Nanobody mutations against a PapB/FocB family regulator

An arginine on one of the target's helices stands out at this site, a positive charge set among acidic side chains and leucines. The target is a PapB/FocB family transcriptional regulator of fimbrial expression from Escherichia coli, and the binder is a 114-residue nanobody. All structures are modelled, and every effect on binding is a computed judgement of the interface, not a measurement.

Target sequence: MDDYVSVCWVEQKIKDGFIPGEMTDTHFNLLVALTTIYSEKVILALRLYLVDGYPRKDACERYNVSPGYFSVCLNRLDRTYRTARVLADYYFQV

Starting nanobody: QVQLVESGGGLVQVGGSLRLSCVVSGSDFSSYSVGWYRQAPGKRREMVADILTDGKTNYAGSVKGRFTISRDNAKKTSYLQMNNVKPEDTGVYYCRLFGIDSYWGQGTQVTVSS

In silico complex, binder last:
């Protein structure tokens, strides 16, 4: 409980979620593969933002993705990322 | 093994035209969206155009109306038709496949001269 809240505050203070353009293509593909996001244009918009470093507005406009839906999918990726980090501890420490 | 080979680059005069090709081997090409990127000296690689699996196309604002991306699934080839080229179009042009794995070509140089 406290660990999740602390992680959220640290990320809010140092990084406000994902940093545009800093995710590798392989990391992005693996995260998407762990989700139920299947829309090609949404995935391409998220990639333009997270991997290629374009602003969110530009990514949404290029692929005609609503900003609200983009945010929902981005939050889904963030939850998947956080869960995967915790899950990795069980694979590499246990 | 997936391979992408770009060709068709070279020297072109301002206002001229050039057609780039990206031939793909070792994959089910029709299952991938294809992107074209370019990199000018000293700049980050930027997305120029892409064509989705359903044939829908998207362009960077700087090239919209001048460049046309297409694909021929039978030939496993994507084309980038560059018309009315400008000096800022100079750079190395790369094709890529969007999918579970990321695949890139080695690039082809385009130089726009006055």
């Amino acid at each position: 409980m406290d660990d999740y809240v602390s992680v959220c505050w640290v990320e809010q203070k140092i990084k406000d979620g994902f940093i545009p353009g800093e995710m590798t293509d392989t990391h992005f593909n693996l995260l998407v593969a762990l989700t139920t996001i299947y829309s090609e244009k949404v995935i391409l918009a998220l990639r333009l933002y997270l991997v290629d470093g374009y602003p969110r507005k530009d990514a949404c406009e290029r692929y005609n993705v609503s900003p609200g839906y983009f945010s929902v999918c981005l939050n889904r990726l963030d939850r998947t990322y956080r869960t995967a980090r915790v899950l990795a501890d069980y694979y590499f420490q246990v | 093994q997936v391979q992408l080979v770009e060709s068709g680059g070279g020297l072109v005069q301002v206002g001229g035209s050039l057609r780039l090709s990206c031939v793909v081997s070792g994959s089910d090409f029709s299952s991938y969206s294809v992107g074209w990127y370019r990199q000018a000296p000293g700049k980050r690689r930027e997305m120029v155009a892409d064509i989705l699996t359903d044939g829908k196309t998207n362009y960077a604002g700087s090239v919209k109306g001048r460049f046309t991306i297409s694909r021929d699934n039978a030939k496993k080839t994507s084309y980038l038709q560059m018309n009315n080229v400008k000096p800022e179009d100079t750079g190395v042009y790369y094709c890529r496949l969007f999918g579970i794995d990321s695949y890139w070509g080695q690039g082809t140089q385009v130089t726009v001269s006055s």

Numbering runs sequentially along each chain, without an antibody scheme. Initially, the binder's CDR3 lies by target D25, N29 and the arginine, R47. Its CDR2 meets target E40, L44 and Y63, while its framework reaches target L48, D52 and Y54.

(1) For the R96N mutant, the interface is predicted to bind better than the starting one. In CDR3, binder R96 forms a salt bridge with target D25 but sits near the like charge of target R47. Neutral asparagine gives up the bridge and hydrogen-bonds to R47 instead, plausibly relieving repulsion. Binder Y37 also gains a hydrogen bond to that arginine, although bonds to target E40 and N29 are lost. R96N is carried forward.

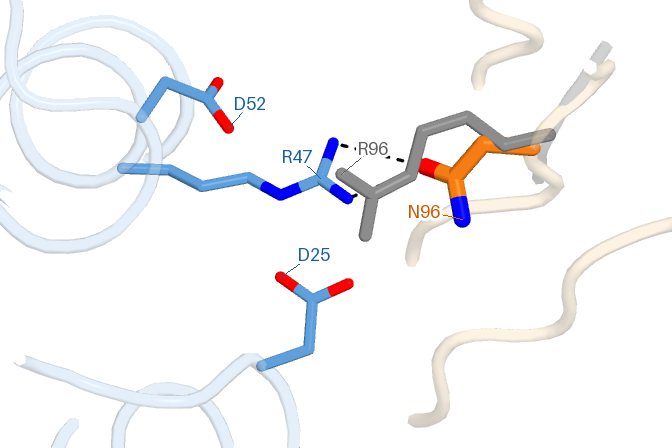
R96N beside target D25, R47 and D52, with the old side chain gray, the new one orange and target residues blue. These views use one predicted model apiece and draw its polar contacts as dashes; only those that persist from model to model count as bonds in the text.

(2) The predicted effect of Y59N+D101Y on affinity is detrimental. Before and after mutation, binder position 59 in CDR2 only grazes target R62, and position 101 in CDR3 only grazes target N29. Binder S102 loses its packing against target D25, but these small changes do not clearly explain the decline.

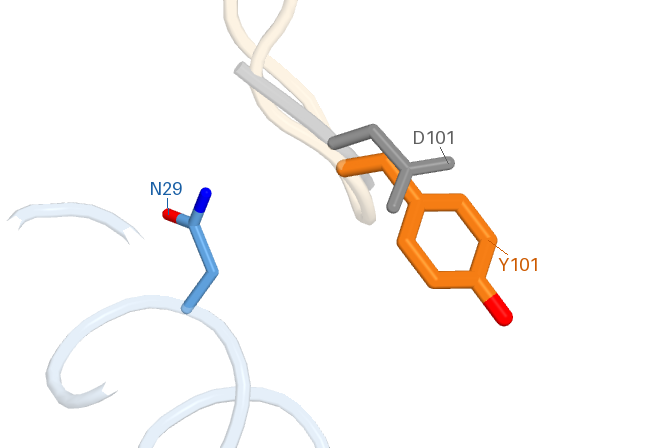
D101Y with target N29.

(3) With N96K+F98S+G99R, the modelled association is favored over the best design so far. Within CDR3, K96 restores the salt bridge to target D25, along with the proximity to target R47. S98 gives up the phenylalanine's broad contact with target F28, N29, I43, L44 and R47, while R99 hydrogen-bonds to R47 through backbone. Binder S33, L52 and I100 gain contact with target L44, Y63 and V32, respectively. Removing the ring may let the loops settle differently, but no mutation can be credited alone. All three are kept.

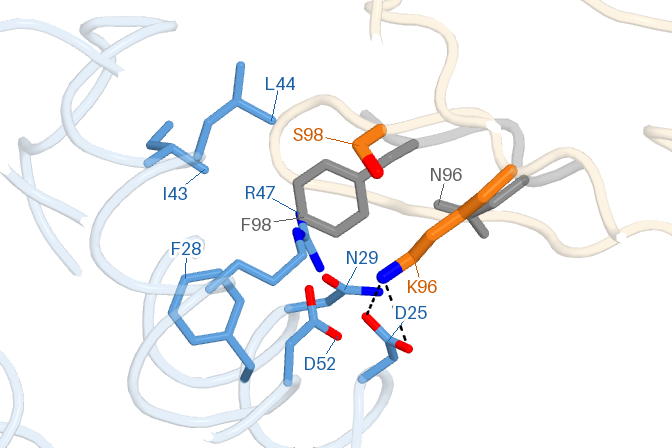
F98S and N96K with target D25, F28, N29, I43, L44, R47 and D52.

(4) The N58A mutant is expected to bind less well. Either side chain at this CDR2 position rests against target R62, and binder M47 now touches R62 too. Alanine may be a poorer neighbor for arginine than a polar amide, though no lost contact accounts for the result.

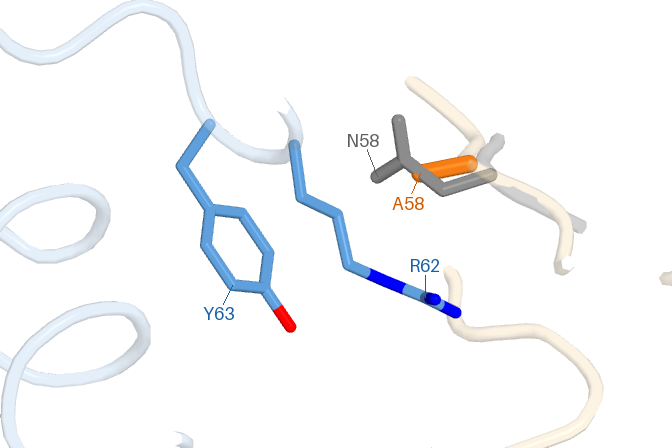
N58A with target R62 and Y63.

(5) For D50E+L52V+D101V, the computed effect on affinity is strongly detrimental, and the binder cannot be placed reliably. In the parent's CDR2, D50 hydrogen-bonds to target Y63, and L52 lies against target E40, K41, L44 and Y63, whereas binder D101 is peripheral. Lengthening the acid while shortening the leucine could spoil this fit.

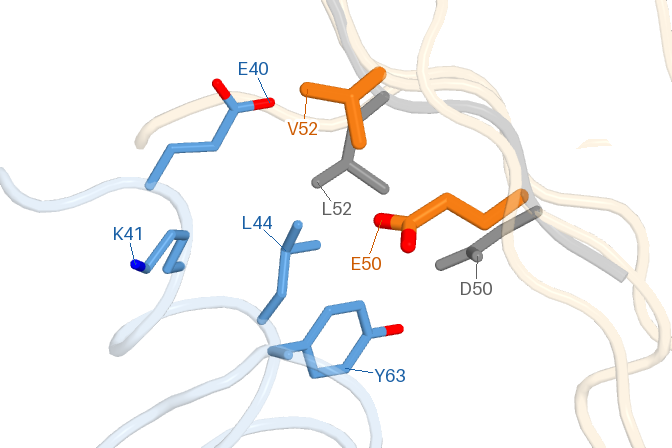
L52V and D50E with target E40, K41, L44 and Y63.

(6) L52I is predicted to be disfavored relative to the best design so far. Isoleucine keeps the contacts with target K41, L44 and Y63 but loses target E40. Since the two side chains are isomers, this spot appears sensitive to shape, with branching next to the backbone fitting less well.

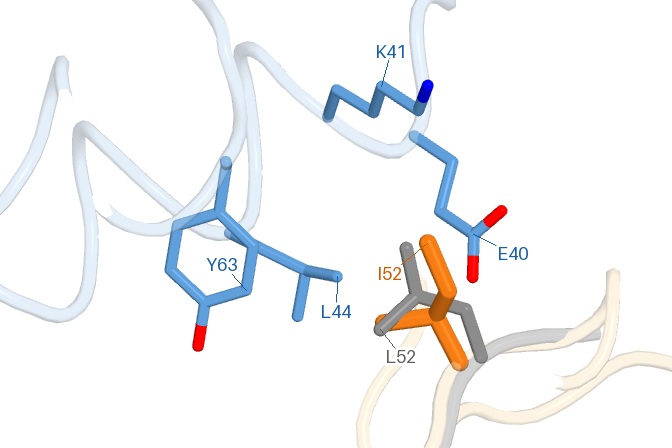
L52I with target E40, K41, L44 and Y63.

(7) The K56S mutant should bind about as well, according to the prediction. The binder's CDR2 lysine only brushes target R62, and serine has no consistent partner, so little seems to be at stake. Lysine stays.

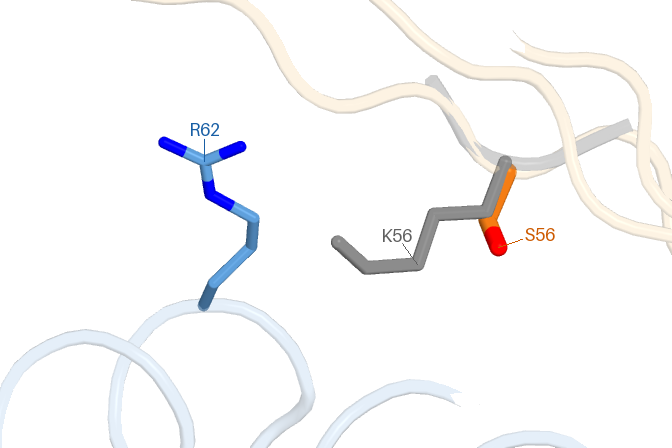
K56S with target R62.

(8) K56E is expected to have essentially no effect on affinity. Glutamate trades the faint contact with target R62 for a salt bridge to target K41. An ion pair at the rim may merely repay the cost of displacing water, and the mutation is not adopted.

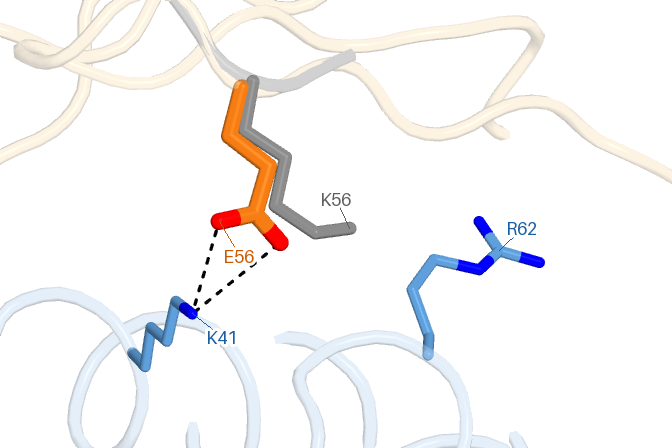
K56E with target K41 and R62.

(9) With S33Q+N58K+S102F, predicted association is heavily disfavored, and no dependable arrangement emerges. Previously, binder S33 in CDR1 touches target L44, binder N58 touches target R62, and binder S102 in CDR3 hydrogen-bonds to target N29. Crowding, a lysine facing an arginine and the missing hydroxyl could each contribute.

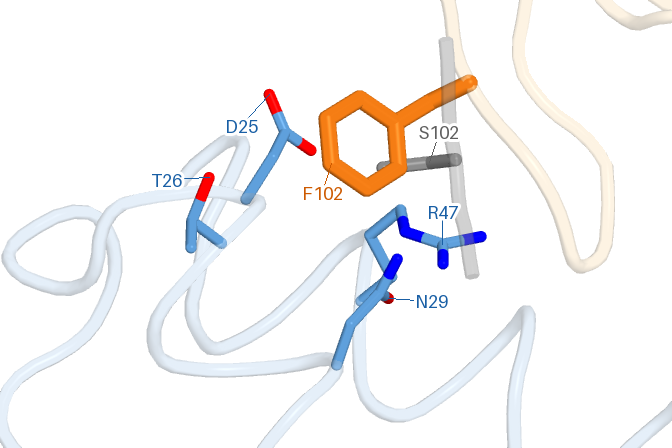
S102F with target D25, T26, N29 and R47.

(10) The K96R+S102D mutant is predicted to bind far worse, with its position on the target unresolved. Arginine keeps the charge that pairs binder K96 with target D25 but brings a bulkier group toward target R47. Aspartate replaces the hydroxyl bonded to target N29 and may be repelled by D25. The two effects cannot be separated.

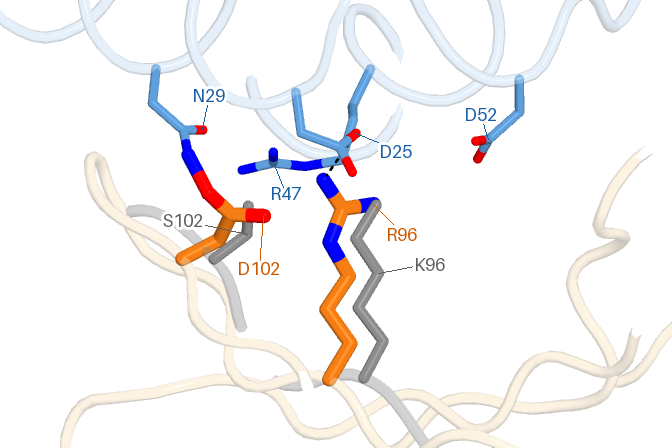
K96R and S102D with target D25, N29, R47 and D52.

(11) The expected effect of S33R+S98K on affinity is severely detrimental, and modelling yields no trustworthy complex. Both binder serines lie by target L44, and S98 also skims target R47. Long cationic side chains probably suit neither the hydrophobic leucine nor the positive arginine.

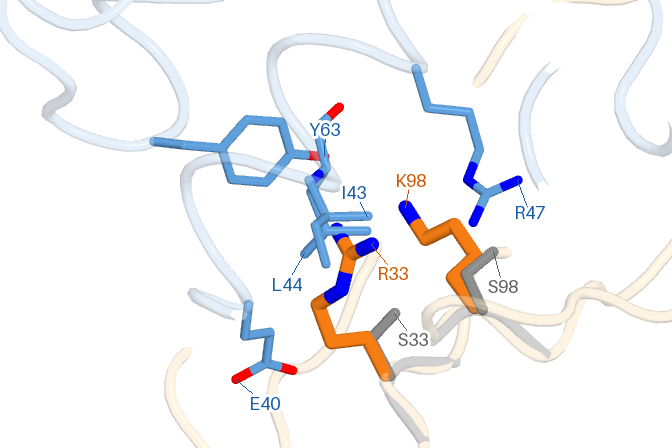
S33R and S98K, overlaid on the earlier design's pose, with target E40, I43, L44, R47 and Y63.

(12) For S33F+N58S+K96R, computed association falls far behind the best design so far, and the binding geometry is uncertain. The mutations alter the binder's contacts with target L44, R62 and D25, respectively. Phenylalanine could suit leucine chemically, so the setback may reflect lack of room at binder position 33, although the other mutations could equally be responsible.

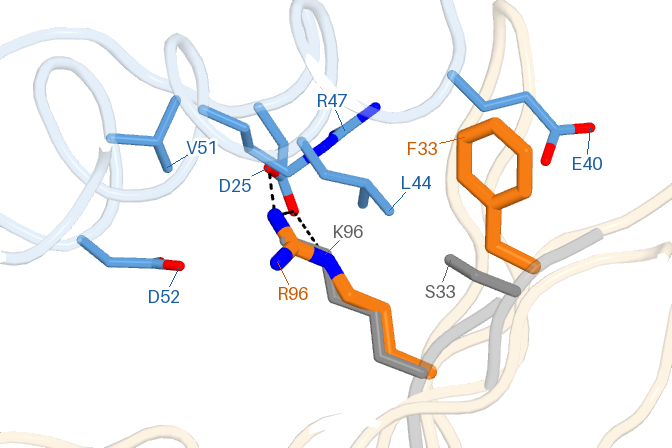
K96R and S33F with target D25, E40, L44, R47, V51 and D52.

(13) The Y59L+S102I interface is predicted to bind much more weakly. Binder L59 loses the slight contact with target R62. Binder I102 lies against target D25 and N29, a greasy group between polar ones, without serine's hydrogen bond. Although binder I100 gains a backbone bond to N29, the packing of binder S33, L52 and I100 against target L44, Y63 and V32 disappears, suggesting a wider shift.

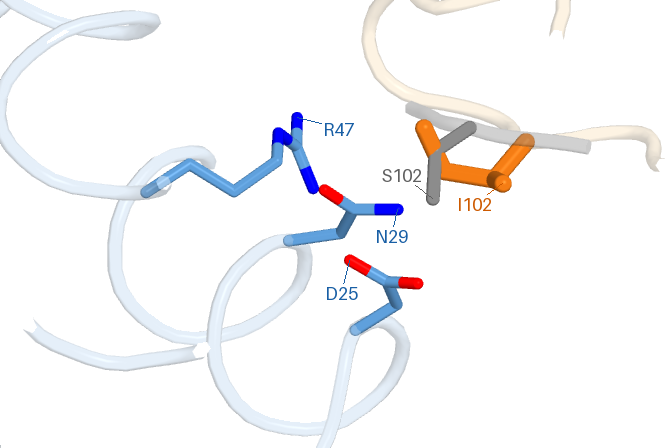
S102I with target D25, N29 and R47.

(14) T53H+K96E+I100F has a strongly detrimental predicted effect on affinity and leaves no credible docking. In the parent, CDR2 residue T53 hydrogen-bonds to target E40 through both side chain and backbone, K96 pairs with target D25, and I100 meets target V32. Losing the hydroxyl, reversing the charge and enlarging the hydrophobe are all plausible causes.

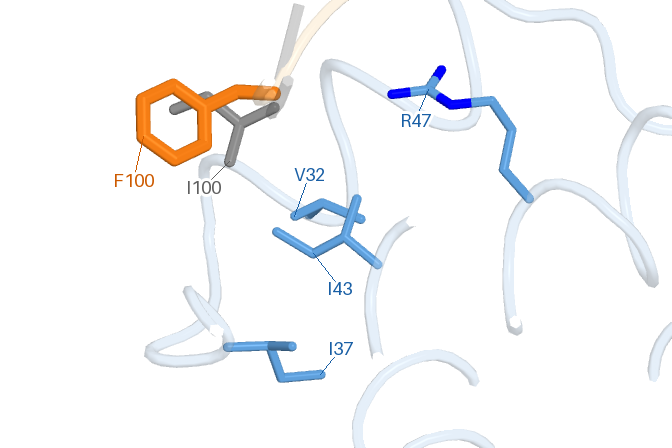
I100F, overlaid on the earlier design's pose, with target V32, I37, I43 and R47.

(15) With D50N+N58H+S98Q, association is computed to be greatly disfavored, and the binder finds no well-defined placement. Binder position 50 loses the charge of the group bonded to target Y63, position 58 gains a ring beside target R62, and position 98 grows near target L44 and R47. Weaker bonding or crowding may be responsible.

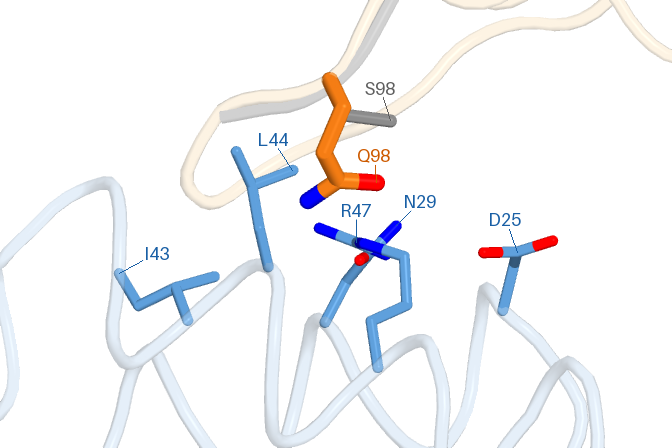
S98Q, overlaid on the earlier design's pose, with target D25, N29, I43, L44 and R47.

(16) The S33A+N58G mutant is predicted to bind better. Binder A33 keeps the contact with target L44, now with a wholly nonpolar side chain. Binder G58 replaces packing against target R62 with a backbone hydrogen bond, and binder D50 gains a salt bridge to the same arginine. Removing the side chain may let R62 approach more closely. Both mutations are carried forward.

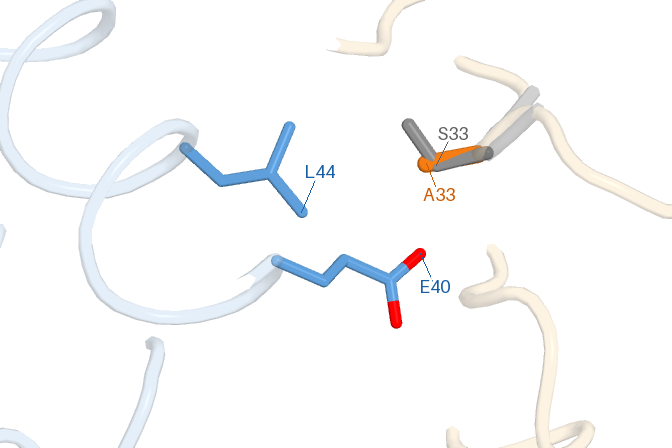
S33A with target E40 and L44.

(17) The modelled effect of G58A on affinity is sharply detrimental. With one added methyl group, the backbone hydrogen bond to target R62 gives way to simple packing. This single mutation shows that glycine matters in the model, perhaps for the space it leaves or the backbone shape it permits, and agrees with the poor showing of N58A.

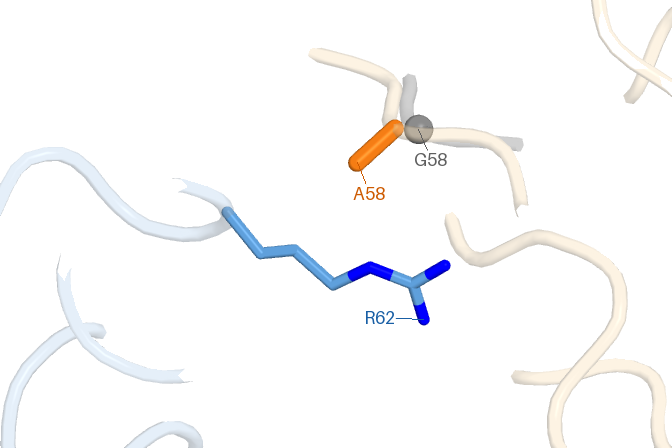
G58A with target R62.

(18) For L52F+Y59R, predicted association is far less favorable than for the best design so far, and the complex is poorly determined. Binder L52 fits among target E40, L44 and Y63, where a ring may be too large. Arginine at binder position 59 also brings like charge toward target R62, which the tyrosine only grazes.

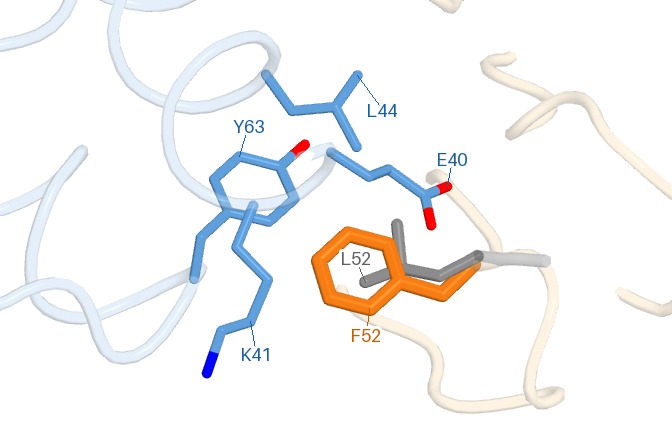
L52F with target E40, K41, L44 and Y63.

(19) The I100L mutant is expected to bind far worse. Its CDR3 leucine contacts target I43 instead of target V32, and binder L52 loses its contact with target L44. The altered branching apparently redirects the side chain and disturbs packing elsewhere.

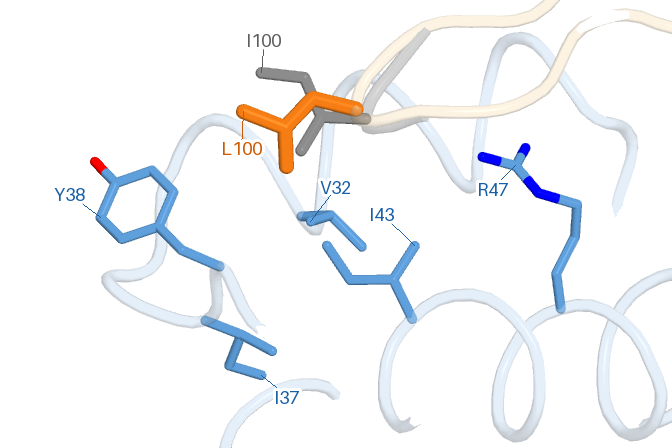
I100L with target V32, I37, Y38, I43 and R47.

The best design overall is mutant 16, which differs from the start by S33A+N58G+R96K+F98S+G99R. It is predicted to bind far better than the starting nanobody, although its interface is modelled with only moderate confidence.

Final sequence: QVQLVESGGGLVQVGGSLRLSCVVSGSDFSSYAVGWYRQAPGKRREMVADILTDGKTGYAGSVKGRFTISRDNAKKTSYLQMNNVKPEDTGVYYCKLSRIDSYWGQGTQVTVSS

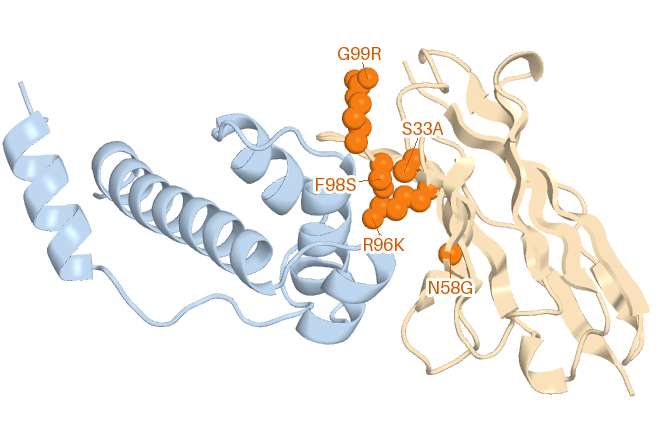
The final complex, with the target pale blue, the binder pale orange and side chains that differ from the start as orange spheres.

Against this target, the predictions favor precise shape at a few binder positions. Single mutations support glycine at 58 for backbone bonding to target R62, leucine at 52 against target E40, L44 and Y63, and isoleucine at 100 against target V32. Alanine at 58 and the isomers at 52 and 100 are all disfavored, whereas position 56 tolerates changes of charge.

Evidence from combined mutations is less direct. It favors small residues at binder positions 33 and 98 near target L44, aspartate at 50 for target R62 and Y63, threonine at 53 for target E40, and serine at 102 for target N29. Lysine at 96 pairs with target D25 and accompanies arginine at 99, which forms a backbone bond to target R47. Positive charge at 96 is not enough, since asparagine outperforms the original arginine there. Binder framework residues Y37, M47 and W104 complete the interface at target D52, L48, Y54 and D25, but remain untested. The predictions argue for avoiding bulky replacements at 33, 58, 98 and 102, and against assuming that a conservative substitution is harmless.